Mutating a nanobody against a DUF4783 protein

The surface this nanobody covered was a set of strands and their neighboring loops on a DUF4783 domain-containing protein from a Saprospiraceae bacterium. It mixed aromatic side chains with serines and charges of both signs. None of the binders here was made or tested, so every structure and binding effect is a prediction.

Target sequence: MMSNAFYTLKLTFVSLFLLFVTSSNAQTESGFFNALKNNDASGLQMYLQDQVDLCIIDNQQILLKKVALDKISDFLSTNKITNIEVMHKGASKDKSSQYKVAKITTSNGPFRFFVYSTSQEMGPKSVKEIRIDKF

Starting nanobody: QVQLQESGGGLVQAGGSLRLSCAASGRGVIIIEMGWYRQAPGKERELVATIFRLSTIKYADSVRGRFTIARDNAKNTVYLQMNSLNPEDTAVYYCNAEVYSPDEDLVYDYWGQGTQVTVSS

Predicted complex (target, then binder):
Amino acid sequence: MMSNAFYTLKLTFVSLFLLFVTSSNAQTESGFFNALKNNDASGLQMYLQDQVDLCIIDNQQILLKKVALDKISDFLSTNKITNIEVMHKGASKDKSSQYKVAKITTSNGPFRFFVYSTSQEMGPKSVKEIRIDKF
Amino acid sequence: QVQLQESGGGLVQAGGSLRLSCAASGRGVIIIEMGWYRQAPGKERELVATIFRLSTIKYADSVRGRFTIARDNAKNTVYLQMNSLNPEDTAVYYCNAEVYSPDEDLVYDYWGQGTQVTVSS
């Protein structure tokens, strides 16, 4: 008699298969605004292109990413964010680029935060322009 | 309120060149996209070229390789360099701006009054 015991043993080994735990993807749009909301300029670094057009209160400059982060860090050190509300979003006609406008509430009052990305989603190395203006 | 001021149209021989310009003015707004549309007699207005913010550019297939759109970041001014013109390019060219108004939380389209481009054989 052929034993069916070997087929039952194969089924029990399948139960040892480990589930892959996927970590949260911090590189999403929510990751960008979460870093900003926590006053964490370094958390923005992965999103920036190598050069960024940065404007803070009419001071517009094209900067290397690390210099842009330093200036954003300086802004956040004196204007601590307590709340962010995305007010508006839009995209280019071919949907290859996008922008968002947010109200950022800070210790020194509200500001308008504008971000422009040259990709369909705000992801790694996608942000080309940031503007911060008085609200 | 945004105002658009166009210039640079005219009469040119086939194979020639023209450069259109459009300056946008307005306070407290974000100019999202600028560009050019054209309307020939008896036809609907069509997209020619657009520039989204600083660098995302689109051309109509009929002008690709002959026309170049560029933006002067400091002046909110867009240019259309039109090379190798042919009679089929004869139209009224309209400047357009897509503008976000933060105070109203709305997007508006603004149009110039148009400039005539005529290409003779």

Residues are numbered sequentially along each chain, without an antibody scheme. Of the nanobody's three binding loops, CDR1 met the target's Lys93, Tyr99 and Phe114, CDR2 lay around its Tyr116, and CDR3 reached its His88 and Arg112. At each step a script mutated the baseline, the best design so far, and only improvements were carried forward.

Step 1 combined F52N and R53Y in CDR2. Here was the deal with this variant: it was predicted to bind far worse. Binder Phe52 had rested against the target's Ala91, Ser92, Ser97, Tyr99 and Tyr116, while binder Arg53 had formed a salt bridge with target Glu129. The variant could not be placed reliably, so its contacts were unknown.

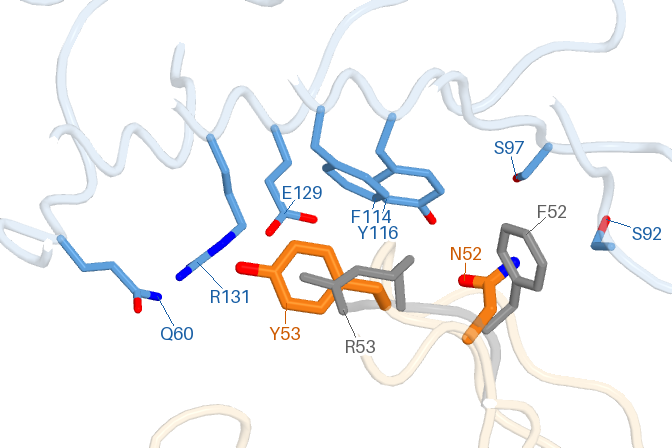
F52N and R53Y overlaid on the earlier pose, with old side chains gray, new ones orange, and target residues, including Tyr116 and Glu129, blue. Here and below, any dashes link polar atoms that lie close in one sampled model; the text counts only contacts that most of the models share.

Step 2 made Y100Q in CDR3, and the predicted outcome was a looser binder than the baseline. The tyrosine had leaned on the target's His88 and Val101. Glutamine hydrogen-bonded to target His88 and Tyr99 but left Val101, and the nanobody shifted. The new polar contacts apparently did not replace a broad ring.

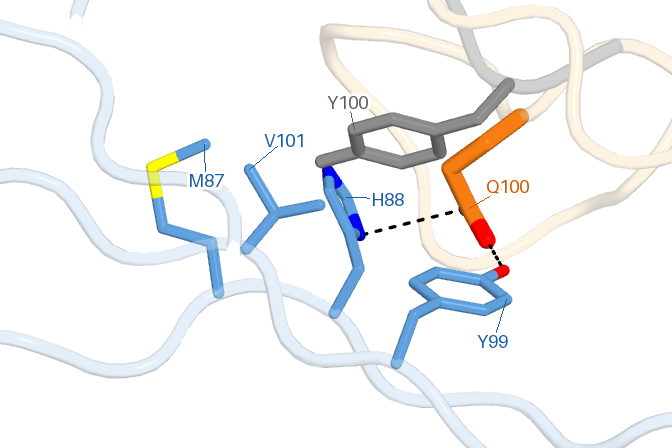
Y100Q beside target His88, Tyr99 and Val101.

Following F52Y and D103S in step 3, the target was predicted to be bound less well. Binder Tyr52 added a hydrogen bond to the backbone of target Ala91 but lost touch with Ser97. Position 103, in CDR3, made no lasting contact either way, which cast suspicion on the tyrosine without isolating it.

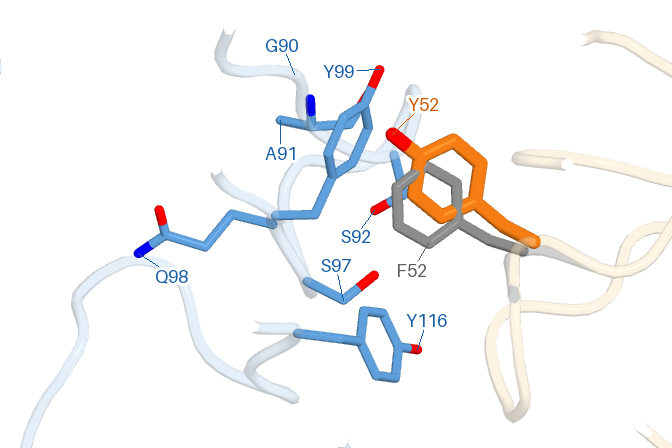
F52Y among target Ala91, Ser92, Ser97 and Tyr116.

Step 4 paired I32T in CDR1 with F52Y, and this variant was expected to bind worse. Threonine still touched target Tyr99, as isoleucine had, while binder Tyr52 again lacked the contact with target Ser97. The extra hydroxyl may have suited this site poorly, though threonine also offered less nonpolar surface.

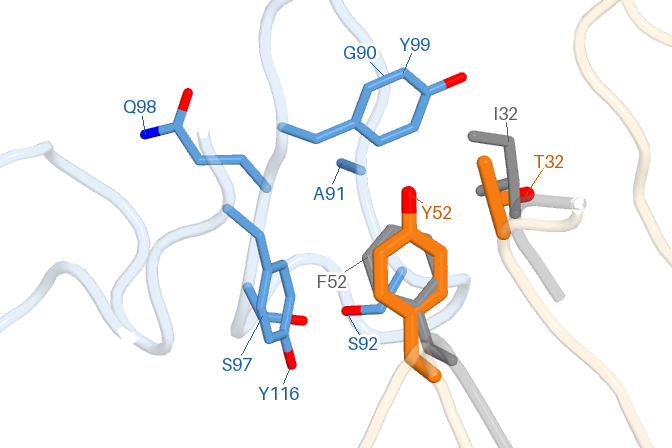
I32T and F52Y near target Ser97, Tyr99 and Tyr116.

For F52I with L54D, in step 5, the prediction was a looser binder. Binder Ile52 reached only the target's Ser92 and Tyr116. Binder Leu54 had nestled against the target's Asp53, Lys128 and Glu129, and aspartate now put a negative charge beside those acids. The pose moved, plausibly through both repulsion and lost packing.

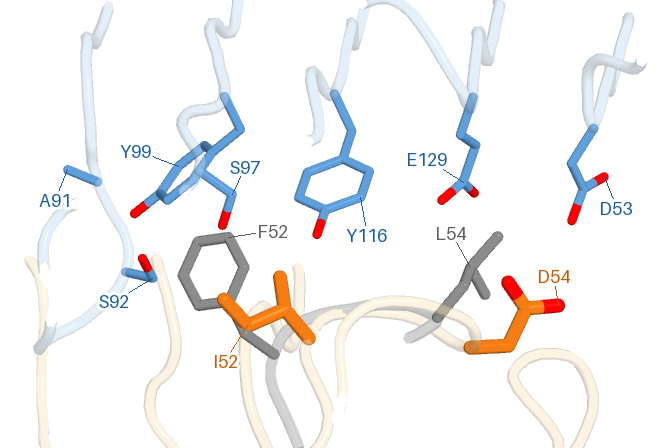
F52I and L54D with target Asp53, Ser92, Tyr116 and Glu129.

After R53W in step 6, modelled binding fell below the baseline. Tryptophan kept the arginine's contact with target Phe114, but gave up Tyr116 and could not pair charges with Glu129. The nanobody shifted, separating its Glu33 from target Lys93. Aromatic bulk seemed a poor substitute for a long, positive side chain.

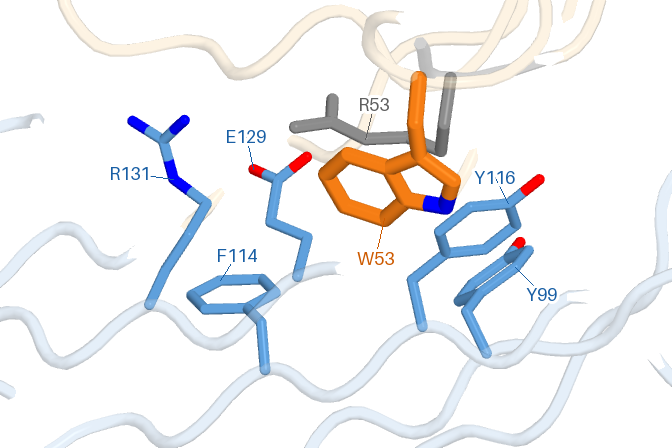
R53W beside target Phe114, Tyr116, Glu129 and Arg131.

Step 7 brought T56Y in CDR2, a variant predicted to bind worse. Threonine had hydrogen-bonded to the target's Ser97 and Tyr116. Tyrosine lay against target Ser92 and Asp94 instead, probably carrying its hydroxyl too far out to make the same bonds.

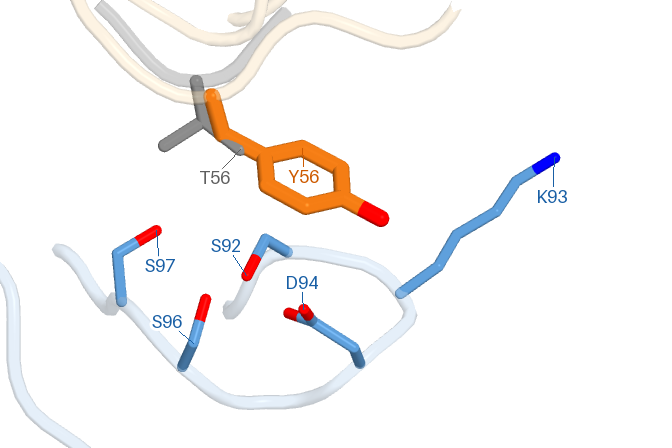
T56Y near target Ser92, Asp94 and Ser97, with the old binder overlaid on the new pose.

Step 8 joined T56Y to Y100S, and the computed outcome was a far looser binder. Binder Tyr56 again lacked the threonine's hydrogen bonds, and the small Ser100 only grazed the target's His88, Val101 and Arg112. The pose shifted, suggesting that CDR2 and CDR3 had lost their footing together.

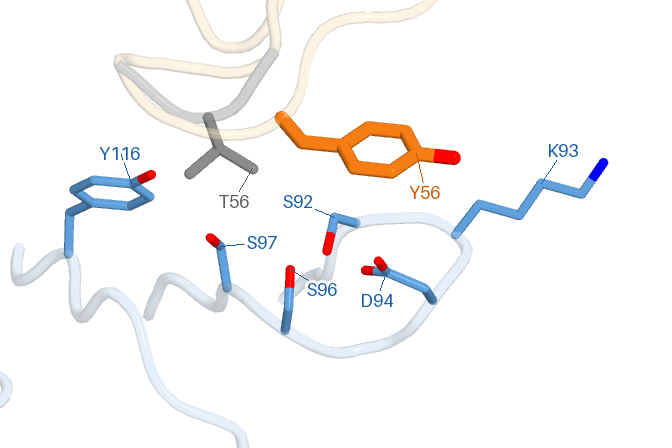
T56Y among target Ser92, Asp94, Ser97 and Tyr116.

Following P102M in CDR3, at step 9, the target was predicted to be bound better. Methionine kept the proline's contact with target Arg112 and added a backbone hydrogen bond to it. Proline restricts the backbone, so removing it may have let the loop settle. Binder Ile32 also reached target Phe114, and P102M entered the baseline.

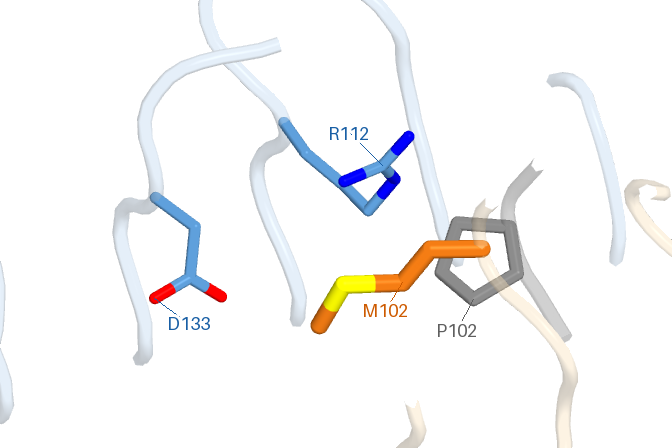
P102M beside target Arg112 and Asp133, with the old binder overlaid on the new pose.

Step 10 made E33D in CDR1, and the variant was expected to bind about the same. The shorter acid preserved the salt bridge with target Lys93, so charge seemed to matter more than length. The baseline kept Glu33.

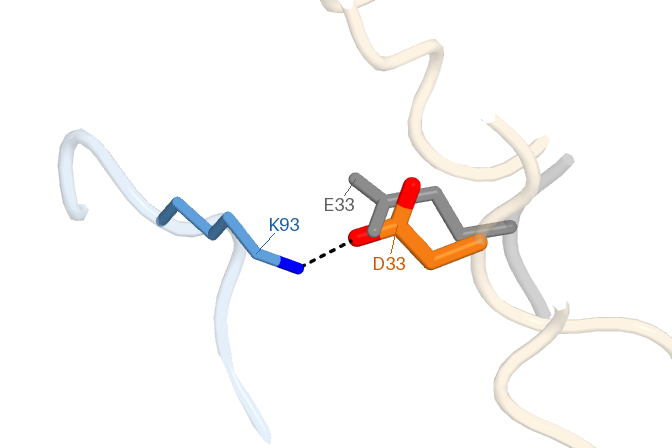
E33D beside target Lys93.

For S55D in CDR2, step 11, the prediction was a tighter binder. Like serine, aspartate hydrogen-bonded to target Tyr116 and touched Lys128, but it also formed a salt bridge with that lysine. This apparently outweighed a lost backbone hydrogen bond between binder Phe52 and target Tyr116. S55D joined P102M in the baseline.

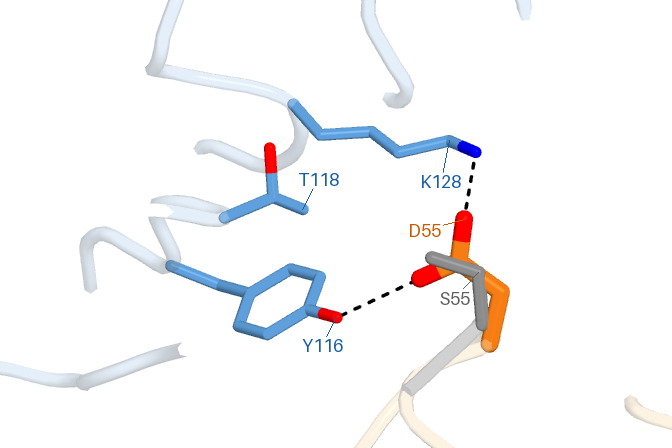
S55D with target Tyr116, Thr118 and Lys128.

After R53G and T56S in step 12, modelled binding was far worse than the baseline's. Glycine, having no side chain, surrendered the packing against target Phe114 and Tyr116 and the salt bridge to Glu129. Serine retained a hydroxyl but found no stable partner, and binder Glu33 lost target Lys93.

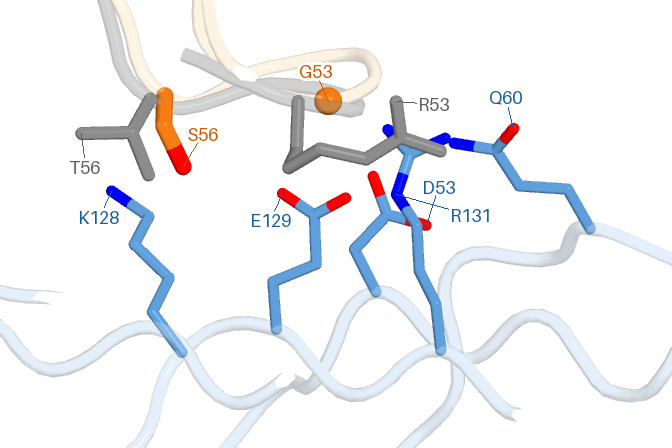
R53G and T56S with target Lys128, Glu129 and Arg131, the old binder overlaid on the new pose.

Step 13 put R53G with I57L, also in CDR2, and this variant was predicted to bind far worse. Glycine merely brushed target Tyr116, and neither residue at binder position 57 held a contact. The missing arginine was the likelier cause, although R53G was never tried alone.

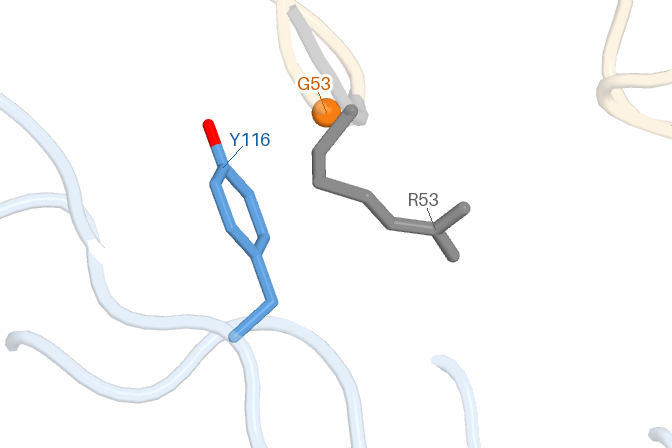
R53G near target Tyr116, with the old binder overlaid on the new pose.

Step 14 combined F52R and Y100I, and the computed outcome was a far looser binder. These mutations removed the rings that had covered the target around Tyr99 and His88, respectively. No dependable pose emerged to show what the replacements did.

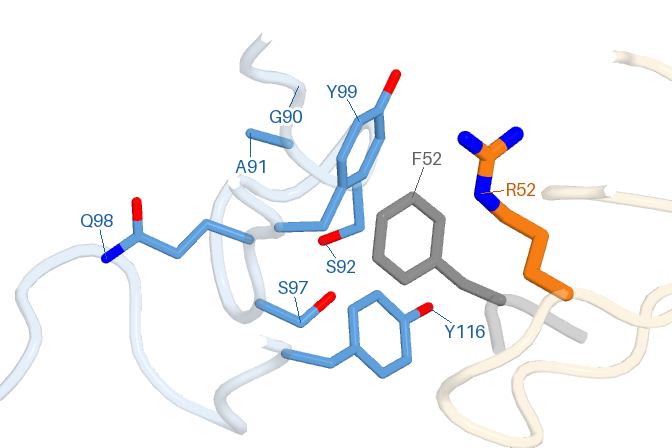
F52R with target Ala91, Ser92, Tyr99 and Tyr116.

Following V107K in CDR3, at step 15, the target was predicted to be bound far less well. Valine had only skimmed target Tyr99, whereas lysine lay against His88. Elsewhere, binder Glu33 and Leu47 lost packing with target Lys93, and binder Phe52 left target Gln98. The new charge may have been awkward to accommodate, but the contacts did not explain so large a drop.

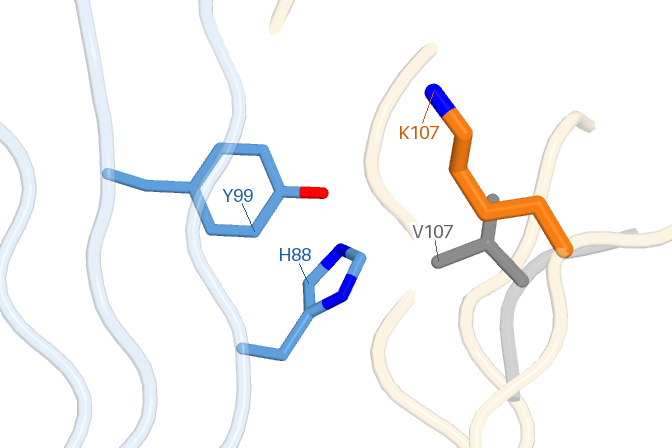
V107K near target His88 and Tyr99.

Step 16 introduced T50N and D55Y in CDR2, a variant expected to bind worse. Asparagine made fuller contact with target Lys93, and tyrosine hydrogen-bonded to target Asp53 and Glu129. However, the salt bridge to target Lys128 disappeared and binder Leu54 lost some packing, which may have cost more than the new contacts returned.

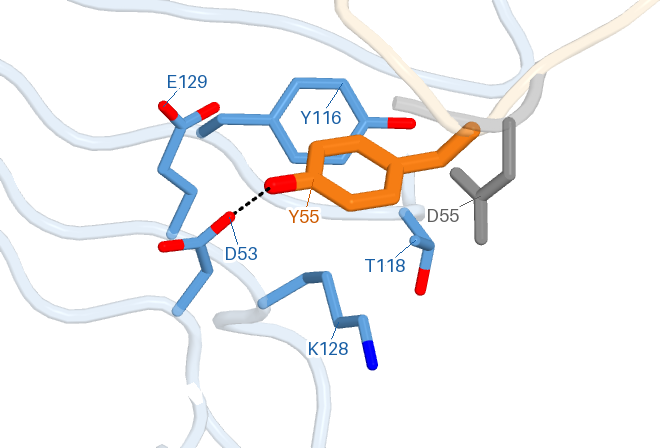
D55Y among target Asp53, Tyr116, Lys128 and Glu129.

For G28N in CDR1 with L106E in CDR3, step 17, the prediction was a tighter binder. Before and after, binder position 28 had no lasting contact and position 106 hardly reached target His88. The neighboring binder Asp105, though, traded a salt bridge with target Arg112 for a hydrogen bond to His88. The benefit may have been indirect and could not be assigned to either mutation. Both entered the baseline.

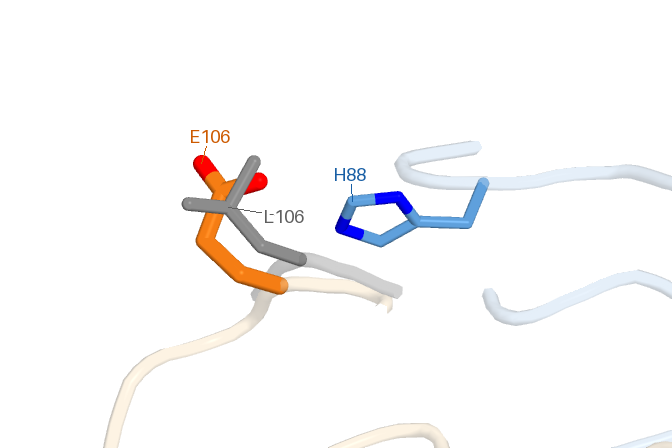
L106E near target His88.

After R53G and T56S were applied to this baseline in step 18, modelled binding was worse. Glycine again lost the arginine's packing and salt bridge. This time serine hydrogen-bonded to target Ser96 and Ser97, and binder Lys75 paired with target Asp53 and Glu129, perhaps explaining a smaller drop than in step 12.

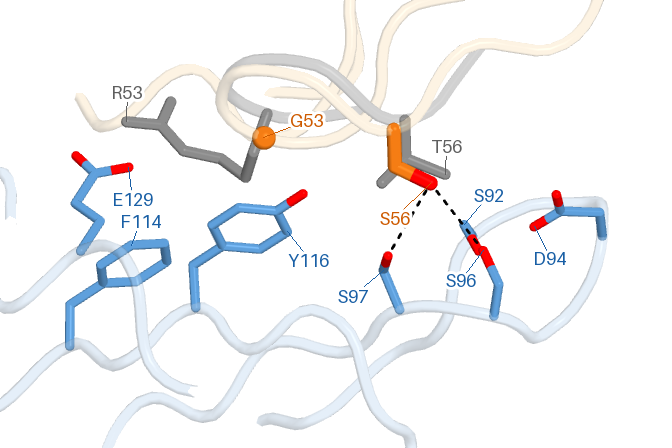
R53G and T56S with target Ser96, Ser97, Tyr116 and Glu129.

The best design was therefore the one from step 17, carrying G28N, S55D, P102M and L106E. It was predicted to bind far better than the starting nanobody, with a confidently modelled interface.

Final nanobody: QVQLQESGGGLVQAGGSLRLSCAASGRNVIIIEMGWYRQAPGKERELVATIFRLDTIKYADSVRGRFTIARDNAKNTVYLQMNSLNPEDTAVYYCNAEVYSMDEDEVYDYWGQGTQVTVSS

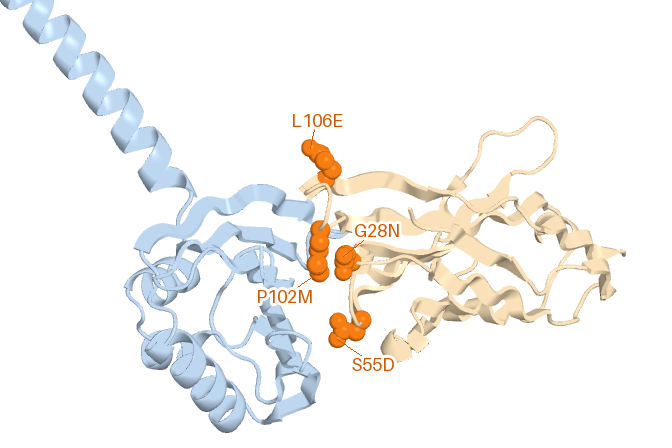
The whole final complex, with the target pale blue, the binder pale orange, and side chains that differ from the start as orange spheres.

For this target, the predictions favored a binder anchored by CDR2. That meant phenylalanine at 52 against the target's Tyr99 and Tyr116, arginine at 53 spanning its Phe114 and Glu129, leucine at 54, aspartate at 55 facing its Lys128, and threonine at 56 hydrogen-bonding to its Ser97 and Tyr116. In CDR1, isoleucines at 30 and 32 covered target aromatics, and either acid at 33 served target Lys93. In CDR3, the predictions favored tyrosine at 100 against target His88 and Val101, and methionine over proline at 102 beside target Arg112.

They disfavored replacing the rings at binder positions 52 and 100, removing the arginine at 53, and placing tyrosine at 56 or lysine at 107. On evidence from paired mutations only, they also argued against an acid at 54, beside the target's own acids, and against giving up the one at 55.